The target is an ACT domain-containing protein from Oscillibacter sp.

Target sequence: MVQPFNNMRSGRIITFYSLLKDKPGVLSTVLSLFAASGANILTINQSIPTNGCAAVTISAETSDMTVALDEMVERIISEREIIKFEILAG

Starting nanobody, numbered sequentially along the chain, as is the target: QVQLVESVGGLVQPGDSLRLSCAASGPIFSSYIIAWFRQVPGKEREFVSHILRSGTAQYADSVEGRFTISRDSAKRTVYLQMNTLAPEDTAAYYCAAVRLYRFHPGNPDYYESWGQGTLVTVSS

A model of the two together, with the target as the first chain:
């Protein structure tokens, strides 16, 4: 049973797009930062790596985070293997 | 939308130092990443450095070790300390801002706000 992902609800479920260097441990580091911030990951979709980079789309429930969204994002983009990181607009 | 104003640049000799500042006005300064780009006439804008609100910085390979970016949140100002300047550093220097949630530091098309630019000339 799959419920539609409703990102039209204000501020609770957010979709993040990232472009990561294709190196061991990069994705797991990003996911650990989501978890440490209290974000509840709902989906992870990773492309096949191309030119040493992989695109990863993450959707997370953010309403119960223990860290402000800005703080989580800043922790993630401080990692040097993160080439691009953005919140997707609907 | 944040507005950015660079300090006056200058004419210096090789080996000299120069410090640029970028003053930000407008709402939500703390939500922006501030960067420096430079442009030689006839060429594309080139990433120089950026700084996060935490103070974490990245540098282009061509300037790492010589340039230092810093941030004073109370004054809403970002600085670029340029040491050991060489003729290759001659360019118009621009500060730029992008929201934290659109991180792509080397791509000028992601930056939504730009200063007017200031000329730095390094000659013998």
């Amino acid at each position: 049973m799959v419920q539609p992902f409703n990102n039209m609800r204000s501020g609770r479920i957010i979709t993040f797009y990232s472009l990561l260097k294709d190196k061991p441990g990069v994705l797991s580091t990003v996911l650990s930062l989501f978890a440490a911030s209290g974000a509840n990951i709902l989906t992870i979709n990773q492309s096949i790596p191309t030119n040493g980079c992989a695109a990863v789309t993450i959707s997370a429930e953010t309403s119960d985070m223990t860290v402000a969204l800005d703080e989580m994002v800043e922790r993630i983009i401080s990692e040097r293997e993160i080439i691009k990181f953005e919140i997707l607009a609907g | 939308q944040v507005q950015l104003v660079e300090s006056v640049g200058g004419l210096v000799q090789p080996g000299d130092s120069l410090r640029l500042s970028c003053a930000a006005s407008g709402p939500i300064f703390s939500s922006y990443i501030i960067a420096w780009f430079r442009q030689v006439p006839g060429k594309e804008r080139e990433f120089v450095s950026h700084i996060l609100r935490s103070g974490t910085a990245q540098y282009a390979d061509s300037v790492e070790g010589r340039f230092t970016i810093s941030r004073d949140s109370a004054k809403r100002t970002v600085y670029l300390q340029m040491n050991t300047l060489a003729p290759e550093d001659t360019a118009a220097y621009y500060c730029a801002a992008v929201r934290l949630y659109r991180f792509h530091p080397g791509n000028p098309d992601y930056y939504e706000s730009w200063g007017q630019g200031t000329l730095v000339t390094v000659s013998s």

Every structure here is computed, and every verdict on binding comes from those models rather than from measurement.

Is binding to the target preserved in the mutant with L52P and F103L? No, it is predicted to fall sharply. In the starting design, our first baseline, Leu52 of CDR2 rests against the target's Glu74, Ile77 and Ser78. Phe103 of CDR3 lies against the target's Ile77, Ile82, Lys84 and Phe85, and forms a backbone hydrogen bond with the last. The mutant finds no reliable placement. Proline may distort CDR2, or leucine may fill the aromatic site poorly, but the two cannot be separated.

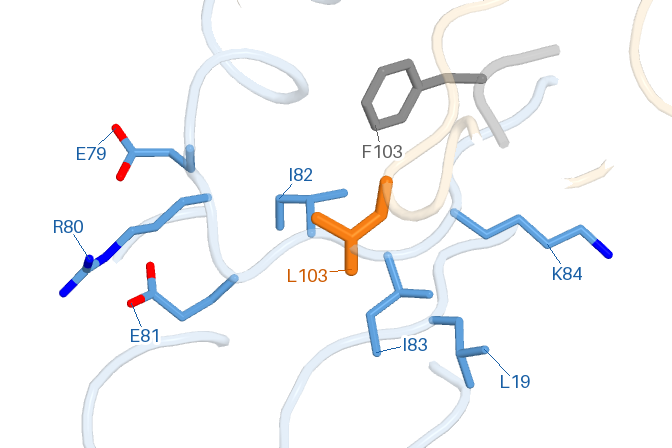
F103L laid onto the earlier design's pose near the target's Ile82, Ile83 and Lys84, with the old side chain gray, the new one orange and target residues blue. Here and below, any dashes link polar atoms that lie close in one sampled model; the text counts only contacts that most of the models share.

Is binding enhanced by Y101R, in CDR3? Yes, the model predicts it is. Tyr101 touches the target's Leu69, Asp70, Val73 and Ile87, and hydrogen-bonds to Asp70. Arginine gives up Val73 but keeps Leu69, Ile87 and a backbone hydrogen bond with Ile87, and it forms a salt bridge with Asp70. A long, flexible side chain may suit this mixed greasy and acidic patch better than a rigid ring. This mutant becomes the baseline.

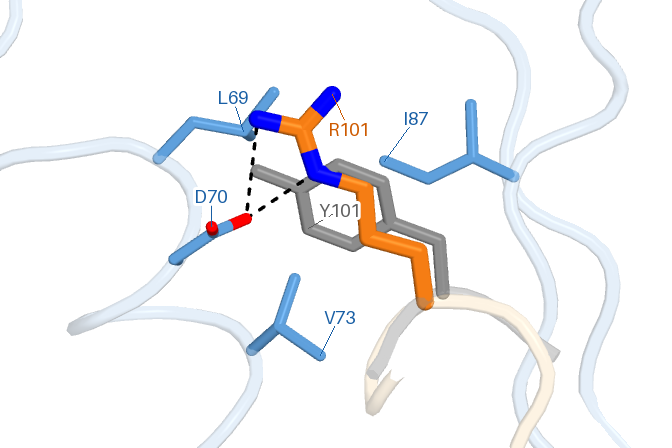
Y101R with the target's Leu69, Asp70, Val73 and Ile87.

How do R101M and R102H together alter the way the binder recognises the target? Predicted recognition worsens. Met101 keeps the backbone bond and nonpolar contacts but cannot pair its charge with the target's Asp70, having none. At 102, a salt bridge with the target's Glu86 becomes a hydrogen bond. The binder's Arg53 picks up Asp70, and its His104 bonds to the backbone of the target's Ile83. Despite these gains, the pair seems to fit less well, though neither substitution can be singled out. The baseline stays.

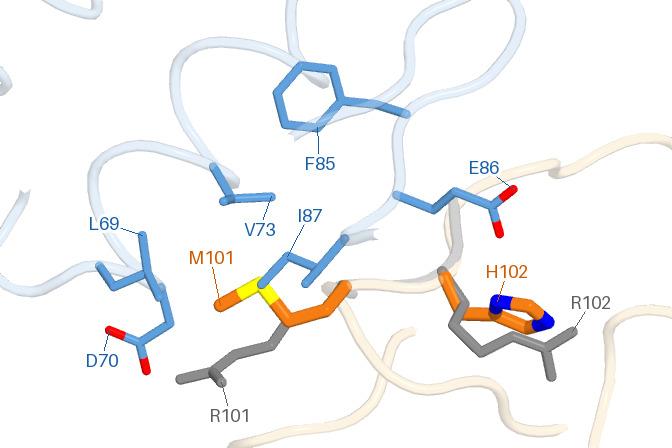
R101M and R102H with the target's Asp70, Glu86, Ile87 and nearby residues.

Had the binder carried R102Q and H104D, would it hold the target more firmly? No, far less firmly, by prediction. In the baseline, Arg102 pairs with the target's Glu86 and His104 leans on the target's Lys84. The mutant has no trustworthy docked structure, so there are no new contacts to read. Removing a positive charge and adding a negative one near Glu86 may be unfavorable, and both substitutions are dropped.

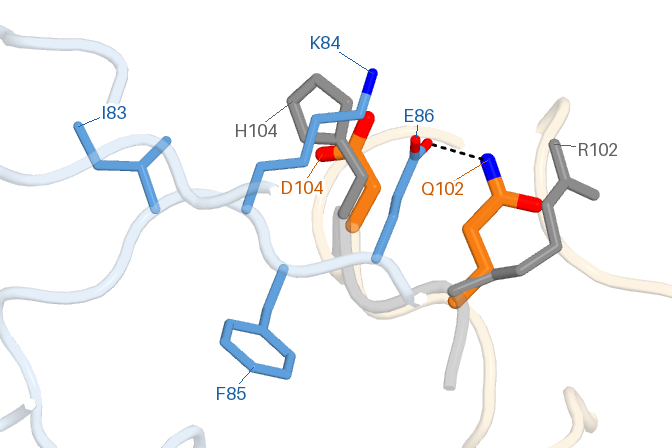
R102Q and H104D with the target's Ile83, Lys84, Phe85 and Glu86.

If we swap in F103K, does the binder hold on any differently? Yes, its modelled hold is largely lost. The phenyl ring normally sits among the target's Ile77, Ile82, Lys84 and Phe85, and with lysine the complex cannot be placed with confidence. Burying a charge in this mostly hydrophobic site is probably costly, as is losing the ring's broad surface. Phe103 stays.

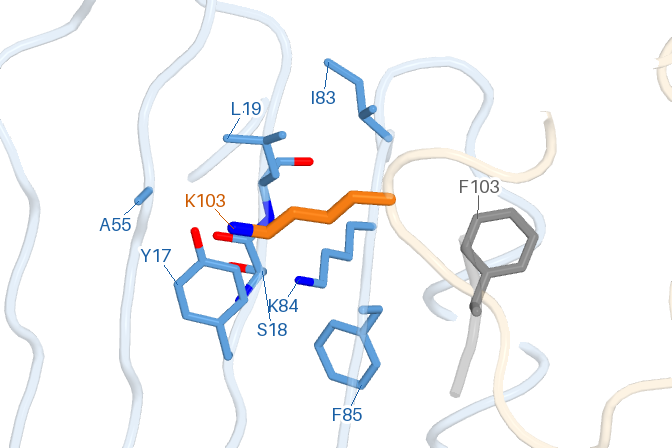
F103K laid onto the earlier design's pose, with target residues including Leu19, Ile83, Lys84 and Phe85.

Is L100F, in CDR3, positive, negative or null for predicted affinity? Negative, most likely. Leu100 touches the target's Asp70, and phenylalanine reaches Val73 as well. Elsewhere, His104 gains a bond to the target's backbone, but the binder's Ser54 loses a hydrogen bond to the target's Glu74 and Arg101 leaves the target's Leu69. The larger ring may nudge the binder out of its fit against the helix, and it is not kept.

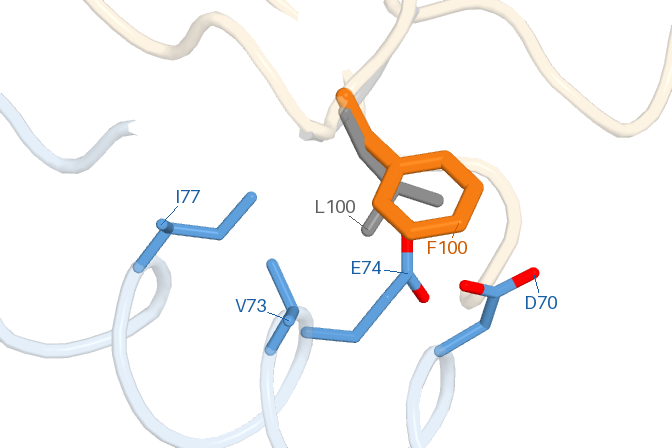
L100F with the target's Asp70, Val73, Glu74 and Ile77.

Does binding survive L52S combined with P105W? Poorly, as the prediction shows a large drop. Ser52 trades leucine's contacts with the target's Glu74, Ile77 and Ser78 for a hydrogen bond to Glu74. Trp105, in CDR3, gains contact with the target's Arg80 and Ile83, plus a backbone bond to Ile83, which proline only grazes. Meanwhile the binder's Phe103 comes away from the target's Lys84 and Phe85. Lost hydrophobic cover at 52 or crowding at 105 could be responsible, and neither substitution is carried forward.

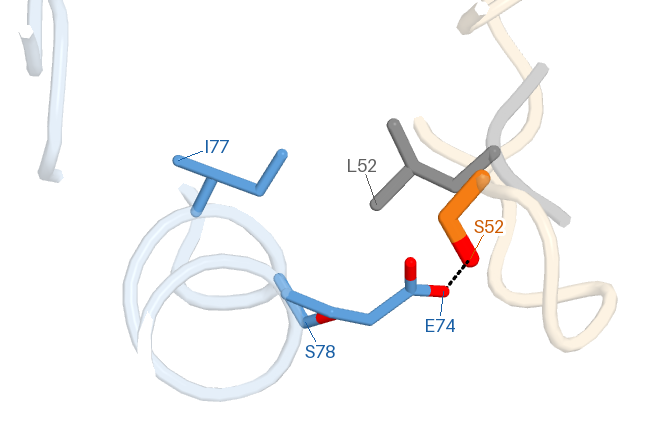
L52S with the target's Glu74, Ile77 and Ser78.

Do L100I and H104F together enhance binding? Yes, computed binding is enhanced. Ile100 touches the target's Asp70 just as leucine does. Phe104 keeps histidine's contact with the target's Lys84 and extends to Ile83. A nonpolar ring plausibly suits the isoleucine and the hydrocarbon stem of the lysine, although the credit belongs to the pair. Both join the baseline.

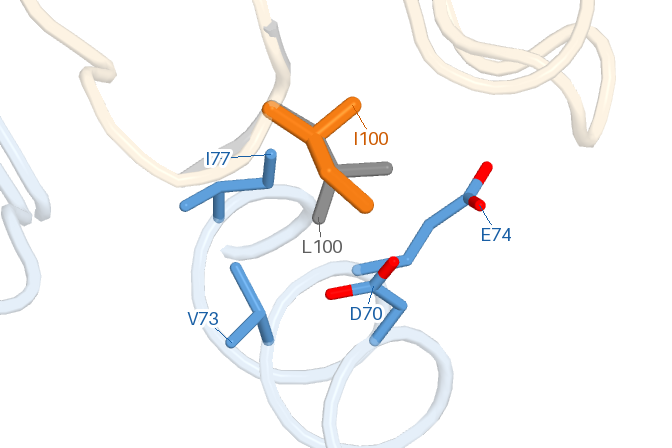
L100I with the target's Asp70, Val73, Glu74 and Ile77.

What does S54H, in CDR2, do to recognition? Modelled recognition is unchanged. Ser54 hydrogen-bonds to the target's Glu74 through both side chain and backbone. Histidine retains the backbone bond, lies against the target's Glu71 and Glu74, and moves its side-chain bond to Glu71. One polar contact apparently stands in for another, and the baseline keeps serine.

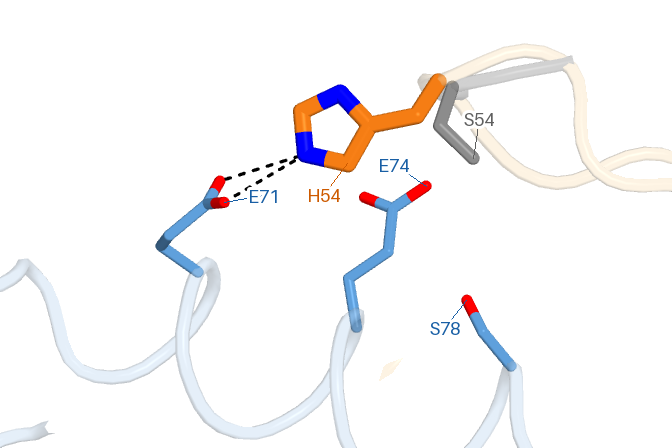
S54H with the target's Glu71, Glu74 and Ser78.

Would the binder hold on more firmly with I100D? No, it is expected to hold far less firmly. Ile100 sits against the target's Asp70, and the mutant yields no dependable pose. Aspartate would bring a negative charge to a helix face already carrying Asp70 and Glu74, while removing a nonpolar side chain. Repulsion is a likely explanation, and isoleucine remains.

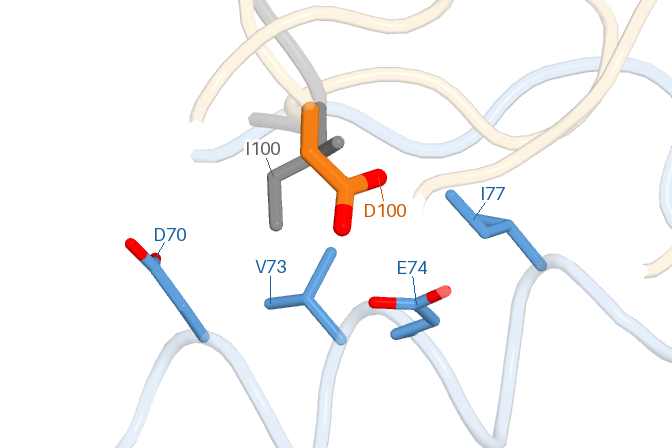
I100D laid onto the earlier design's pose, with the target's Asp70, Val73, Glu74 and Ile77.

If we put R53G into CDR2, does the hold change? Not really, it is predicted to be much as before. Arg53 forms salt bridges with the target's Glu71 and Glu74, and glycine loses both, retaining only the backbone hydrogen bond to Glu74. Exposed charge pairs often contribute little because water competes for them, which may be the case here. The baseline is unchanged.

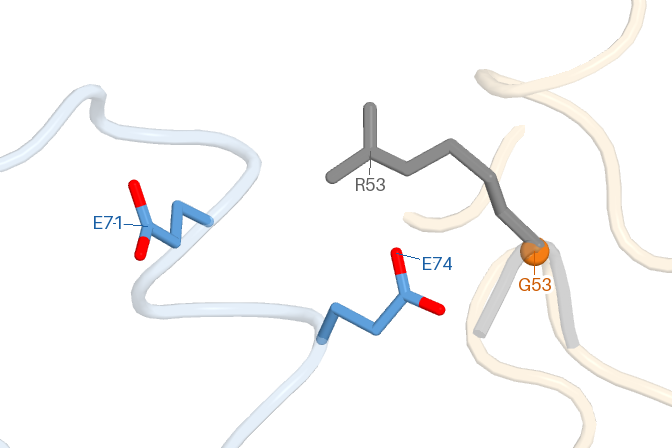
R53G with the target's Glu71 and Glu74.

How would you rate P105K for predicted affinity: positive, negative or null? Positive, most likely. Pro105 only brushes the target's Ile83. Lysine lies against it, forms a backbone hydrogen bond with it, and also bonds to the backbone of the target's Arg80. The binder's Ile33 gains the target's Ile77, and Ile100 and Arg101 add helix contacts, while Phe103 loses the target's Ile82.

Unlike proline, lysine has a backbone NH to offer the target's strand. Trp105 makes a backbone bond there too, in a mutant that fares badly, so the benefit may also depend on a slender side chain or on keeping Leu52. P105K enters the baseline.

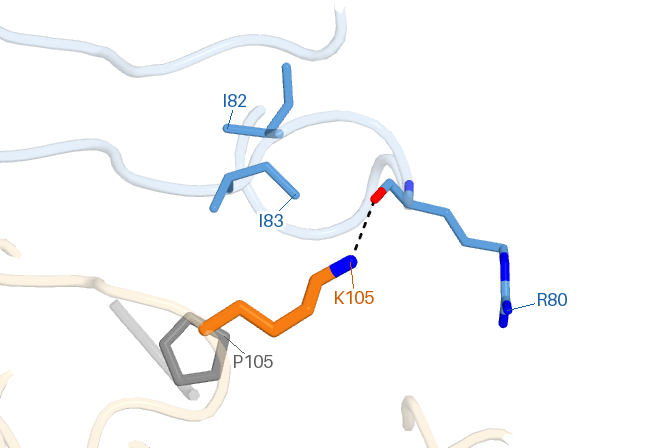
P105K with the target's Arg80, Ile82 and Ile83.

Is binding preserved with S31R and R53P? Yes, it is essentially preserved in the model. Ser31, in CDR1, hardly reaches the target's Asp70, whereas arginine forms a salt bridge with it. Pro53 rests on the target's Glu74, which Arg53 now only skims. However, Arg101 loses its close fit against Asp70, Ile100 leaves Glu74, and Lys105 loses its bond to the target's Arg80. Gains and losses may cancel, and the baseline stands.

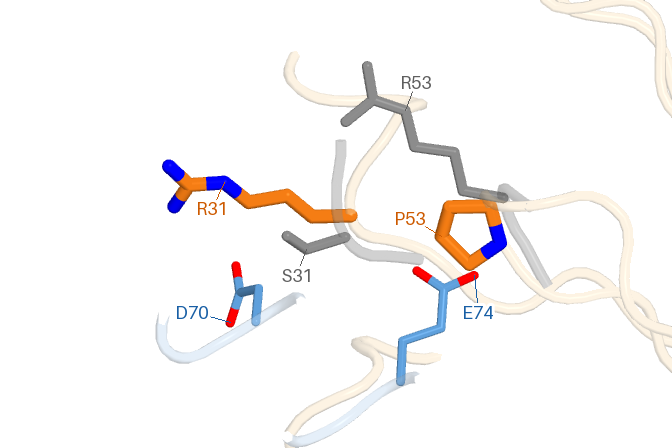
R53P and S31R with the target's Asp70 and Glu74.

Does S31I improve binding? No, predicted binding is essentially unaltered. Serine's faint contact with the target's Asp70 gives way to an isoleucine with no lasting contact at all, and nearby contacts shift only modestly. Position 31 seems too peripheral for a hydrophobic side chain to find a partner, so serine stays.

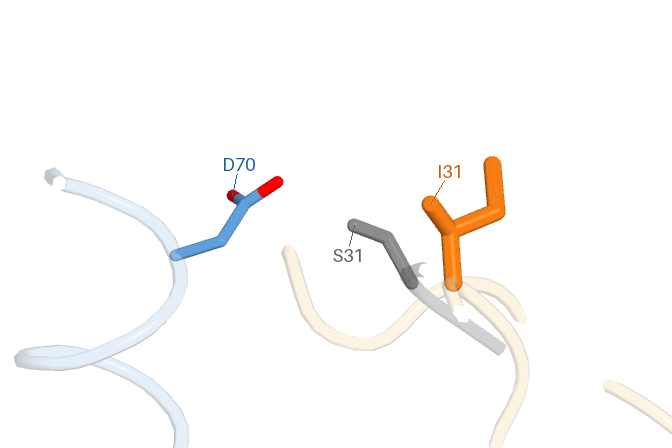
S31I with the target's Asp70.

How does R101L alter recognition? It is predicted to stay about the same. Leucine gives up the salt bridge with the target's Asp70, but keeps Leu69, Ile87 and the backbone bond, and adds Val73. It also removes a positive charge close to the target's Arg12. Better nonpolar contact and less repulsion may offset the lost bridge. The binder's Arg102 loses its bridge with the target's Glu86 too, so neither charge pair appears indispensable. The baseline retains Arg101.

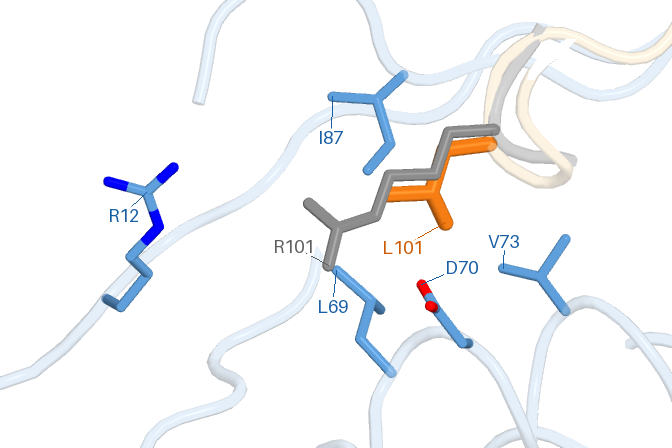
R101L with the target's Arg12, Leu69, Asp70, Val73 and Ile87.

With R53P alone, would the binder grip more firmly? No, about as firmly as before, the model suggests. Proline settles against the target's Glu74, where arginine makes only a glancing contact. The binder's Thr56, Ile100 and Arg101 each lose a contact with the helix. As with glycine, the side chain at 53 appears to matter little, and the baseline stays as it is.

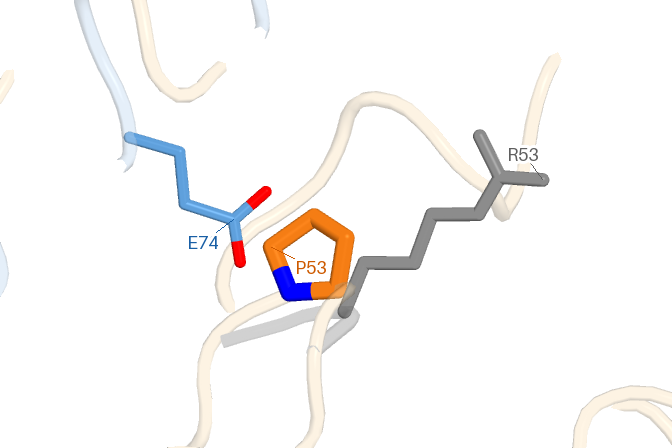
R53P with the target's Glu74.

If we swap in F104R, does the binder hold on differently? Yes, its computed hold weakens. Arginine touches the same target residues as phenylalanine, Ile83 and Lys84, while the binder's Tyr110 loses a hydrogen bond to the target's Glu86. The contacts alone explain little, but a positive charge beside Lys84 is probably a poorer match than a neutral ring. Phe104 is retained.

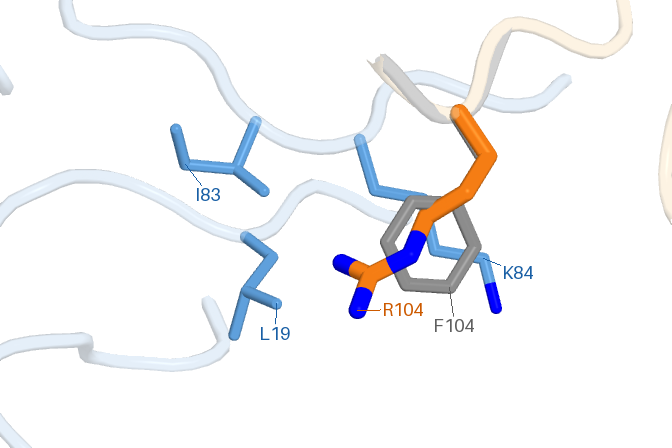
F104R with the target's Leu19, Ile83 and Lys84.

Should we expect F103V to be positive, negative or null for affinity? Negative, most likely. Phe103 spans the target's Ile77, Ile83, Lys84 and Phe85. Valine keeps the backbone bond with Phe85, but its side chain reaches only Ile77, and the binder's Ile100 loses touch with that residue. Hydrophobic character alone seems insufficient for a site that needs filling, so phenylalanine stays.

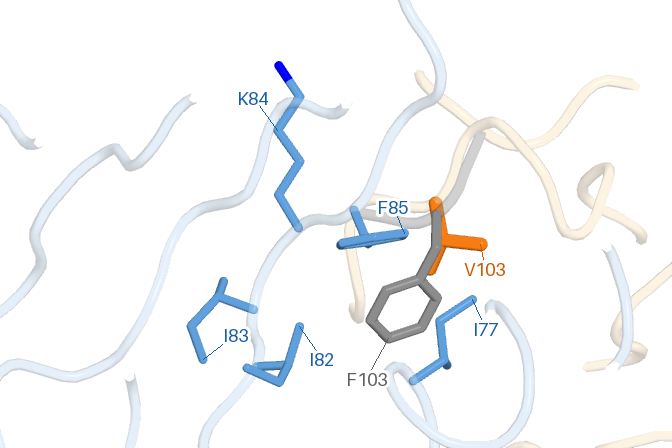
F103V with the target's Ile77, Ile82, Ile83, Lys84 and Phe85.

Is binding preserved when I100K is paired with F104D? No, the predicted binding is reduced. Lys100 forms a salt bridge with the target's Glu74 but loses isoleucine's contact with Ile77. Asp104 bridges to the target's Lys84 but loses Ile83, and the binder's Lys105 no longer rests against Ile83 either. The new charge pairs apparently fail to repay the lost nonpolar contact, though we cannot divide the cost between them. The baseline holds.

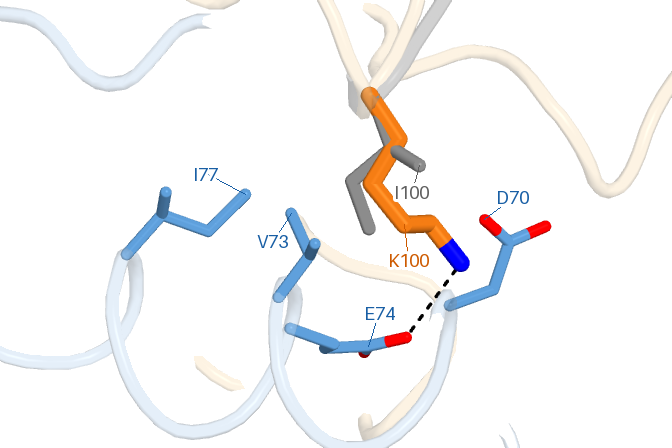
I100K with the target's Asp70, Val73, Glu74 and Ile77.

The best design overall carries L100I, Y101R, H104F and P105K, all in CDR3, and is predicted to bind far better than the starting nanobody, with a confidently modelled interface.

Its sequence: QVQLVESVGGLVQPGDSLRLSCAASGPIFSSYIIAWFRQVPGKEREFVSHILRSGTAQYADSVEGRFTISRDSAKRTVYLQMNTLAPEDTAAYYCAAVRIRRFFKGNPDYYESWGQGTLVTVSS

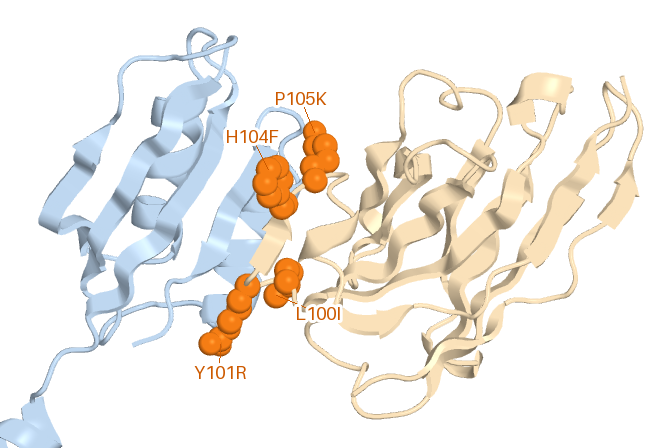
The whole final complex, with the target pale blue, the binder pale orange and the side chains that differ from the start as orange spheres.

What, then, does this target want? The predictions favor a CDR3 that runs along the target's strand, with binder positions 101, 103 and 105 making backbone hydrogen bonds to Ile87, Phe85 and Ile83, while nonpolar side chains cover the neighboring helix. They favor a large aromatic residue at 103, between the target's Ile77 and Phe85, and a neutral ring at 104 over its Ile83 and Lys84. At 100 they favor a medium-sized aliphatic residue such as isoleucine, and at 105 lysine over proline.

Position 101 accepts arginine or leucine, either of which reaches the target's Leu69 and Ile87. The binder's Leu52 and Arg102 are prudent to keep, although each is replaced only alongside another substitution. Positions 31, 53 and 54 tolerate the changes tried, with no predicted gain.

The models argue against shrinking or charging position 103, putting aspartate or a bulky ring at 100, and putting a charge at 104. More broadly, they disfavor giving up hydrophobic contact in the middle of this interface for the sake of extra salt bridges.